The target was the catalytic domain-containing protein of a peptidase S9 prolyl oligopeptidase from unclassified bacteria: MDLSLSVAGAQPAGLRCLHPALVAEGFMDPDRLGFTGYSYGGLMTNVVVSRTERFKAAVSIAGIWNYVSAMGQNNPQLFIDSYDRPWDADLQRMWEHSPASRANRITTPTLIMHGTEDHPVDPRQSIEMFSYLQMNGVPSRLVLYPGEGHGINTPSHMIDYQTRELQWFRHYVLGDEEAEGAEPPVPVE

The starting design was a 64-residue minibinder: MFKFDLDDDFKLTDVQDVGQYRIYYFKSEDGKFQIQITVDKEKNALFYIKFFSSSDLLPKLDEE

Co-folded model of the target and the binder:
């Protein structure tokens, strides 16, 4: 049973084994699983769908998509620490490390959500991801929350994104035909 | 195929029932990563994983 995940070097092998606590419950189907995350977890969601088809659906919130475009945005020091200054950096390596470079391999239905005033991670990261997924015919939806920063914290927006997340997973993971994911992708606003 | 092993890397820290769902909470041994796994008790099915980190570093990818 092997569900290892390396932060230093994400493996292409999928998540397939279960924690003993879940096995003891006796009701798991490891093939029917979704993946979601916010911020670092949003980037990890983007990495995961770009490297495996293990998951039936994904929800990516405020995640970095393309390191090359992101390095000139609101948080350049993050990329300088890992890759050096832009004129010294190995841009091919930065591209290869970006989820964006593997976008042609993504088949996972993905809901993408972001605040319009996110300064640490520019919402254009999510807009770019959505465009790439749409180019390749991947079931996908982009939701932008006006006025929200790096967190989606206004009560009405919190209810909205949590409802959309649940409906997305109910449709693609659990087969609920009445859930949100049965509708066409919503155009970028 | 992406493989994920919770046995050695993550410790179960809490379990919460929310309506028809049960949420299992996990933390990595170094405390940097947290995972929530939600199951649907009515369908007897695994549902989704939510991944969290307090790290502000980029994931380092295997280049081999």
């Amino acid at each position: 049973m092997d569900l290892s995940l390396s932060v230093a070097g994400a493996q292409p092998a999928g998540l397939r084994c279960l924690h003993p606590a879940l096995v003891a419950e006796g009701f798991m189907d490891p093939d029917r699983l979704g993946f979601t995350g916010y911020s670092y977890g949003g980037l990890m969601t983007n990495v995961v769908v770009s490297r495996t088809e293990r998951f039936k659906a994904a929800v990516s919130i405020a995640g970095i998509w393309n390191y090359v475009s992101a390095m000139g945005q609101n948080n350049p020091q993050l990329f300088i620490d890992s890759y050096d200054r832009p004129w010294d950096a190995d841009l091919q390596r930065m591209w290869e490390h970006s989820p964006a470079s593997r976008a042609n391999r993504i088949t996972t239905p993905t809901l993408i959500m972001h605040g319009t005033e996110d300064h640490p991670v520019d919402p254009r990261q999510s807009i770019e991801m959505f465009s790439y997924l749409q180019m390749n015919g991947v079931p996908s939806r982009l939701v932008l929350y006006p006025g929200e920063g790096h967190g989606i914290n206004t009560p009405s927006h919190m209810i909205d994104y949590q409802t959309r997340e649940l409906q997305w997973f109910r449709h693609y993971v659990l087969g609920d035909e009445e859930a949100e994911g049965a509708e066409p992708p919503v155009p970028v606003e | 195929m992406f493989k994920f092993d919770l046995d050695d890397d993550f410790k179960l820290t809490d379990v919460q029932d929310v309506g028809q769902y049960r949420i299992y909470y996990f933390k990595s041994e170094d405390g940097k990563f947290q995972i929530q796994i939600t199951v649907d008790k009515e369908k007897n099915a695994l549902f989704y994983i939510k991944f969290f980190s307090s790290s502000d570093l980029l994931p380092k990818l295997d280049e081999e």

The binder's fourth strand paired with the target strand at Gly34 and Thr36. Around this pairing lay target Leu22 and Phe27, a helix carrying Phe169, Arg170 and Leu174, and another carrying Tyr40 and Met44. All structures were modelled, and every effect on binding is a prediction, not a measurement.

## Round 1

Mutating binder Phe33 to Leu was predicted to make it bind much worse. The phenylalanine, on the third strand, had rested against target Val7 and Tyr40, whereas leucine reached only target Met1. Binder Ser55 also left target Tyr40. An aromatic ring probably suited this spot better than a shorter, branched side chain.

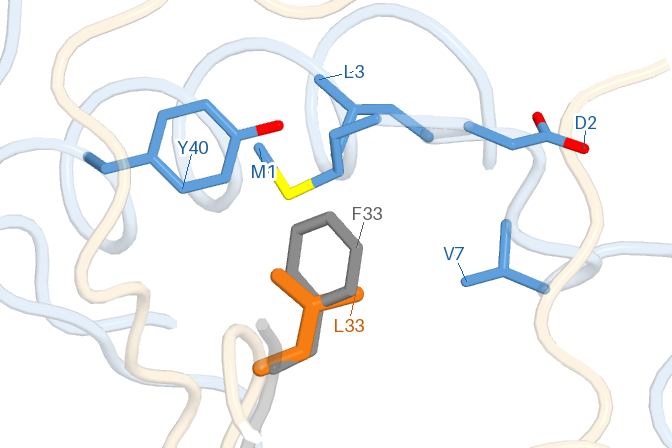
Phe33 to Leu near target Met1, Val7 and Tyr40, with the old side chain gray, the new one orange and target residues blue. These views use one predicted model apiece and draw its polar contacts as dashes; the description keeps to bonds found in a majority of the models.

## Round 2

The model suggested that Phe4 to Trp with Tyr48 to Leu left affinity far lower. Loop residue Phe4 had lain against target Leu5 and Leu15; tryptophan only grazed target Gly14 and Leu15, and the binder shifted. On the fourth strand, Leu48 kept the tyrosine's target partners, Gly34, Thr36 and Phe169. The bulkier indole may have fitted poorly, but neither mutation was tested alone.

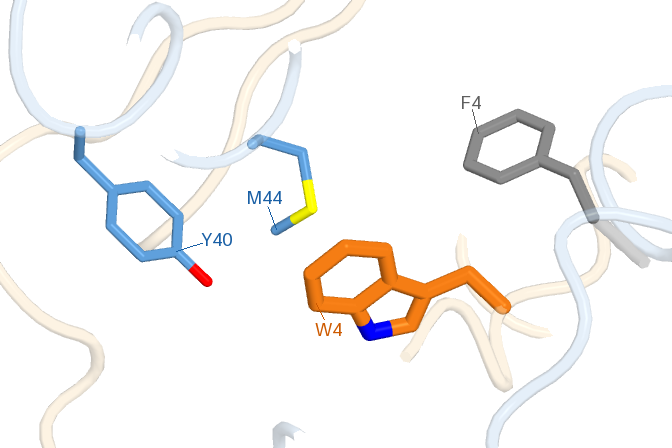
Phe4 to Trp, with the old binder overlaid on the new pose and target Tyr40 and Met44 drawn.

## Round 3

With Arg22 to Asn and Val39 to Arg, the modelled complex seemed more loosely bound. On the second strand, neutral Asn22 lost the salt bridge to target Glu25. On the third, Arg39 hardly met target Phe27, whose ring had suited the nonpolar valine. Either loss could have mattered.

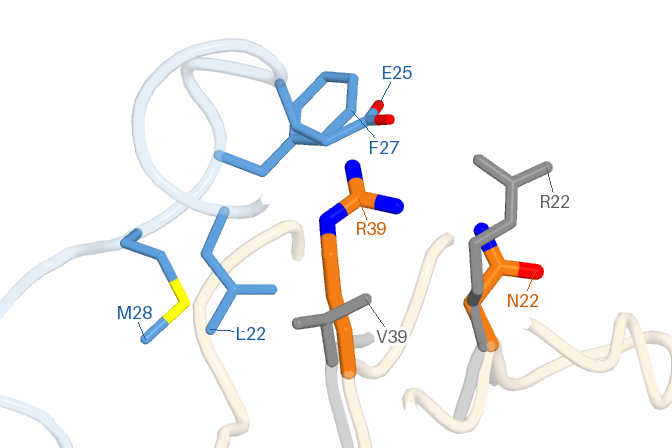
Arg22 to Asn and Val39 to Arg near target Leu22, Glu25 and Phe27.

## Round 4

The binder bearing Lys60 to Asn and Leu61 to Asp was predicted to stick better than the starting design, and became the current lead. In this loop, Lys60 had brushed target Ser6, while Asn60 brushed target His150. Asp61 gave up the leucine's contact with target His97.

The pose shifted, and binder Asp56 settled against target Tyr38 and Tyr40, hydrogen bonding to the latter's backbone. This rearrangement may have outweighed the lost contacts, though it could not be assigned to either mutation.

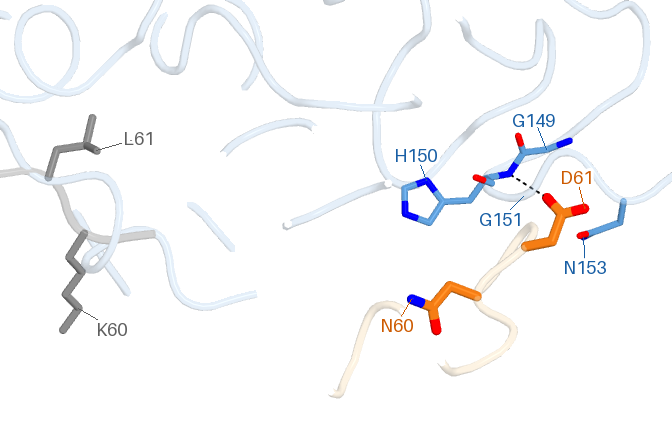
Lys60 to Asn and Leu61 to Asp near target His150 and Asn153, with the old binder overlaid on the new pose.

## Round 5

Introduced into the current lead, Phe2 to Arg and Phe47 to Thr roughly preserved predicted binding, so the lead stood. On the fourth strand, Thr47 kept the backbone bond to target Gly34 but exchanged the helix around target Phe169 for Met28 and Leu33. As the pose moved, loop residue 2 left target Gln11, and its arginine formed a salt bridge to target Asp2 and backbone bonds to target Ser4 and Ser6. Gains and losses may have cancelled.

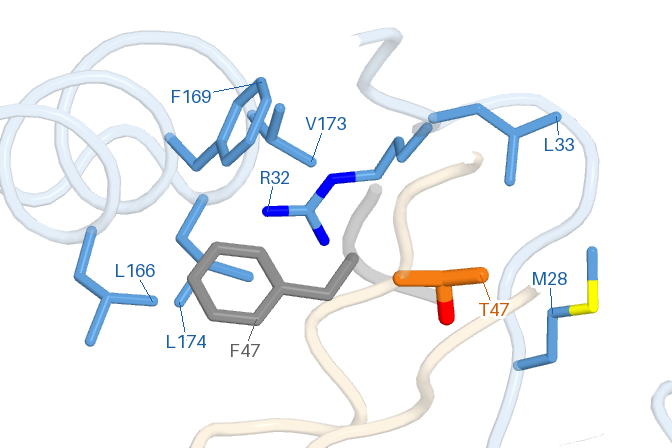
Phe47 to Thr among target Met28, Leu33, Phe169 and Leu174.

## Round 6

Phe51 to Lys and Asp56 to Leu were predicted to make the binder much worse, and no reliable complex emerged. Phe51, on the fourth strand, had nestled among target Phe35, Tyr40 and Met44, an unlikely home for a charge. Leucine's side chain could not accept hydrogen bonds as Asp56 may have done from the target backbone at Tyr40 and Gly41. Both explanations remained inferences.

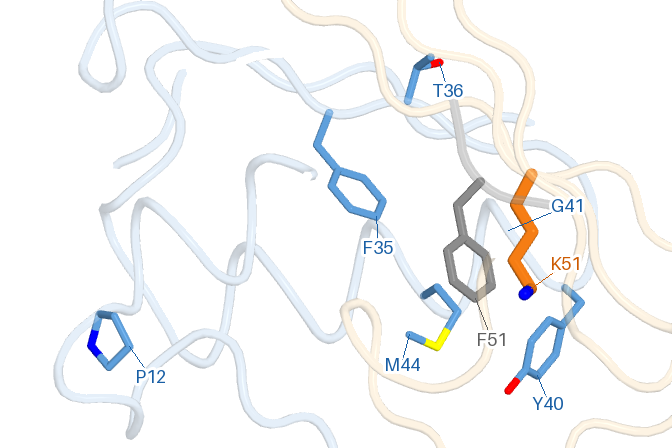
Phe51 to Lys with target Phe35, Tyr40 and Met44.

## Round 7

Modelling put affinity far lower after Gln20 to Asn and Ile49 to Tyr. Loop residue 20 lost only a faint contact with target Arg170. On the fourth strand, Tyr49 kept the backbone pairing and target Phe35, and hydrogen bonded to the backbone of target Cys17, but lost target Leu33. A long, polar-tipped ring may have suited this hydrophobic spot poorly, although the mutations were not separated.

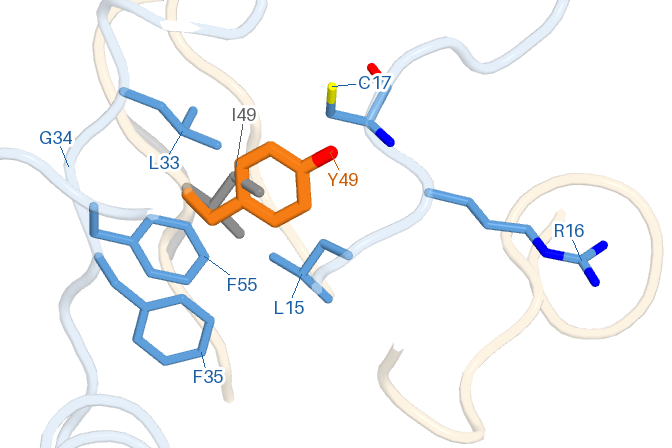
Ile49 to Tyr among target Cys17, Leu33, Phe35 and Phe55.

## Round 8

With Asn44 to His, the predicted complex seemed about as tightly bound, and the lead was kept. At the start of the fourth strand, histidine stayed against target Phe27 and added a hydrogen bond to the backbone of target Glu25. The extra bond brought no evident benefit.

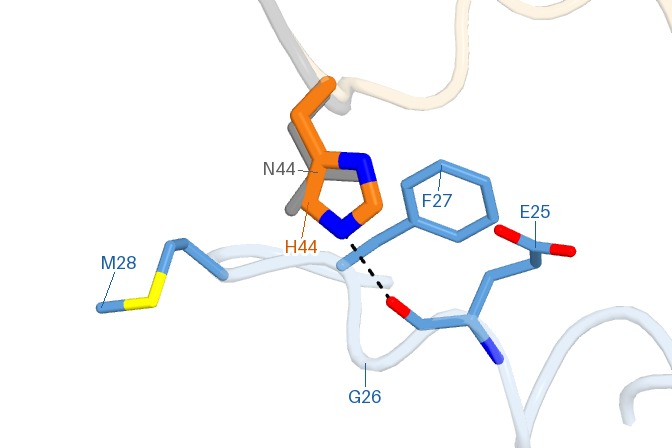
Asn44 to His beside target Glu25, Gly26 and Phe27.

## Round 9

The binder carrying Phe2 to Val was expected to stick about as well as the current lead, which remained in place. This loop position traded target Gln11 for Gly9. Its partners varied between models, suggesting a mobile end with little need for a ring.

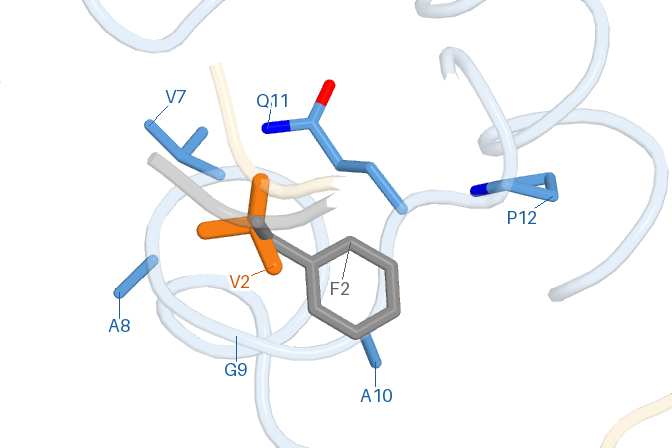
Phe2 to Val near target Gly9 and Gln11.

## Round 10

Built into the current lead, Phe47 to Leu tightened predicted binding and was carried forward. Leucine kept the backbone bond to target Gly34 and the contacts with target Phe169 and Leu174, while releasing target Leu166, Arg170 and Val173. Binder Tyr21 picked up target Leu166. The smaller hydrophobe may have fitted more comfortably against the helix, though the contacts alone did not explain the gain.

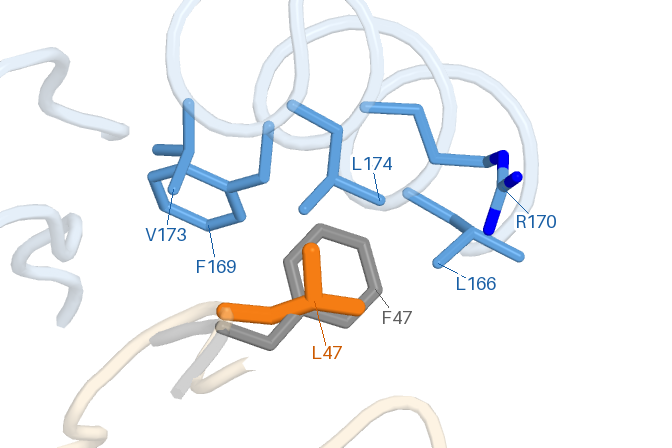
Phe47 to Leu against target Leu166, Phe169, Arg170, Val173 and Leu174.

## Round 11

Lys41 to Met was predicted to make the binder neither better nor worse, and was not retained. The loop lysine had no stable partner, whereas methionine reached target Phe27. Hydrogen bonds from binder Tyr24 to target Glu25 and binder Asn44 to target Gly26 disappeared, perhaps offsetting the added hydrophobic contact.

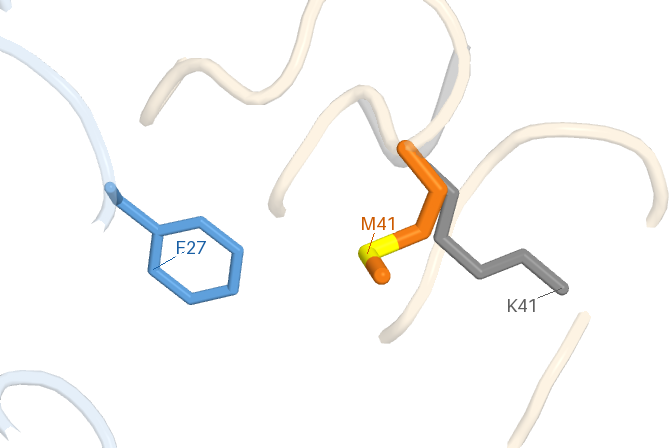
Lys41 to Met beside target Phe27.

## Round 12

The model suggested that Asp7 to Lys with Phe33 to Tyr left affinity about where it was, so the lead stood. Loop residue 7 went from no lasting contact to brushing target Cys17. Tyr33 met target Tyr40 more lightly than phenylalanine had, yet the ring seemed tolerated where leucine had not been.

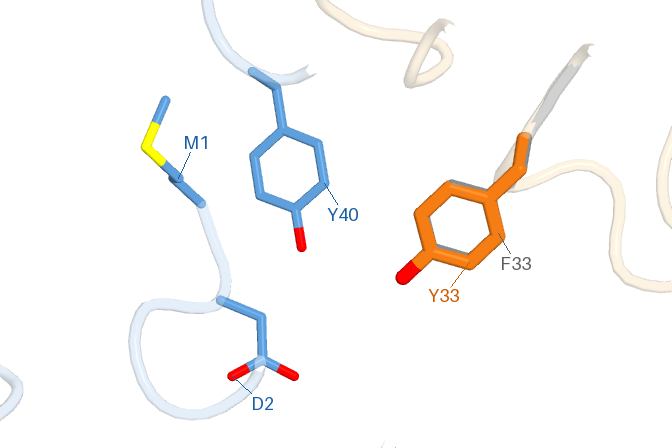
Phe33 to Tyr near target Met1, Asp2 and Tyr40.

## Round 13

With Phe33 to Tyr and Lys43 to Arg, the modelled complex seemed just as tightly bound, and neither was kept. This time Tyr33 lay against target Val7 instead of Tyr40. In the loop, Arg43 gained target Leu174 but, like lysine, held a positive charge near target Arg170, so any repulsion presumably persisted.

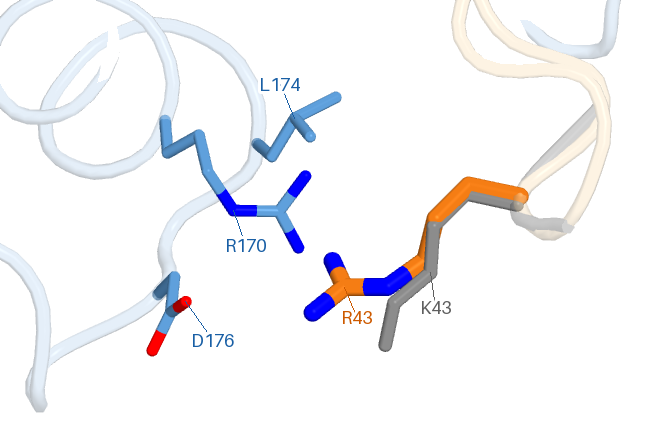
Lys43 to Arg near target Arg170, Leu174 and Asp176.

## Round 14

The binder bearing Leu46 to Met was predicted to stick about as well as the current lead, and did not replace it. The pose shifted, and this fourth-strand residue kept target Phe27 while exchanging target Pro30 for Leu33. A flexible hydrophobe apparently served as well as a branched one.

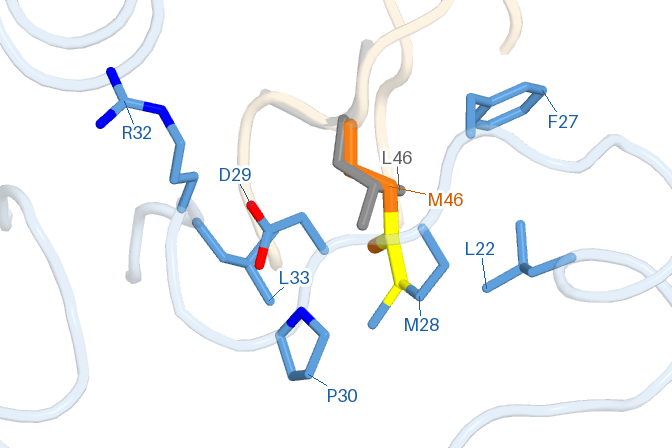
Leu46 to Met among target Phe27, Pro30 and Leu33.

## Round 15

Placed in the current lead, Leu46 to Asp greatly loosened predicted binding. Aspartate left target Pro30, lay against target Phe27, Met28 and Leu33, and hydrogen bonded to the target backbone at Met28 and Asp29. Binder Asn44 lost its bonds to target Gly26 and Met28. Since leucine and methionine both served here, the likely cost was stripping water from a charge among nonpolar residues.

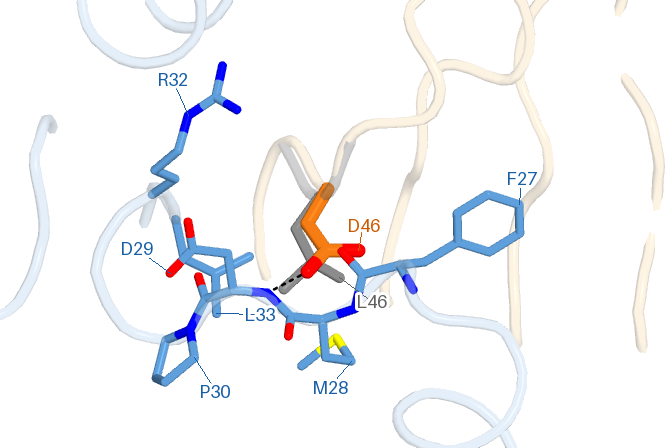
Leu46 to Asp among target Phe27, Met28, Asp29 and Leu33.

## Round 16

Lys3 to Asn and Asn44 to Lys were predicted to leave binding essentially unchanged, and the lead was kept. Loop residue 3, previously without a steady partner, skimmed the target around Pro12 and Arg16. Lys44 lost the bonds to target Gly26 and Met28 and only grazed target Phe27, suggesting that those bonds were dispensable.

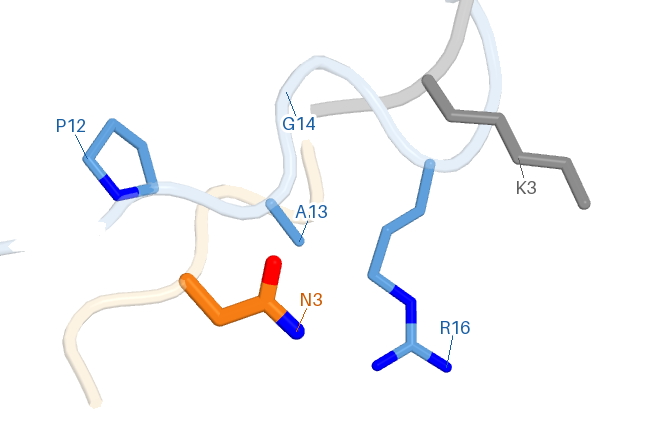
Lys3 to Asn near target Pro12, Ala13, Gly14 and Arg16, with the old binder overlaid on the new pose.

## Final design

The best design carried Phe47 to Leu, Lys60 to Asn and Leu61 to Asp. Its interface was confidently modelled, and it was predicted to bind better than the start.

Final sequence: MFKFDLDDDFKLTDVQDVGQYRIYYFKSEDGKFQIQITVDKEKNALLYIKFFSSSDLLPNDDEE

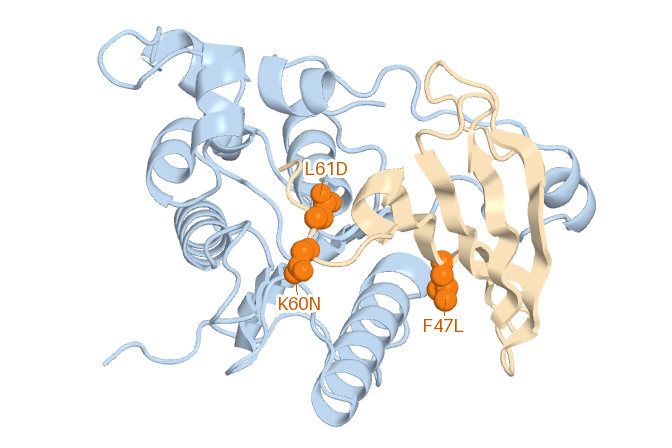
The final complex, with the target pale blue, the binder pale orange and the mutated side chains as orange spheres.

The predictions favored a binder strand paired with target Gly34 and Thr36 and lined with hydrophobic side chains. On the binder, that meant leucine or methionine at 46 by target Phe27, leucine over phenylalanine at 47 by target Phe169 and Leu174, and an aromatic ring at 33 near target Tyr40. Paired mutations gave less certain support for keeping binder Phe4, Arg22, Val39, Tyr48, Ile49, Phe51 and Asp56, and for adopting Asn60 with Asp61. Binder positions 2, 41 and 44 were permissive.

The changes to avoid appeared to be charges in hydrophobic sites, most clearly at binder position 46, loss of the ring at 33, and possibly extra bulk at 4 or 49. Added hydrogen bonds did not rescue predicted binding when a side chain seemed ill suited to its surroundings.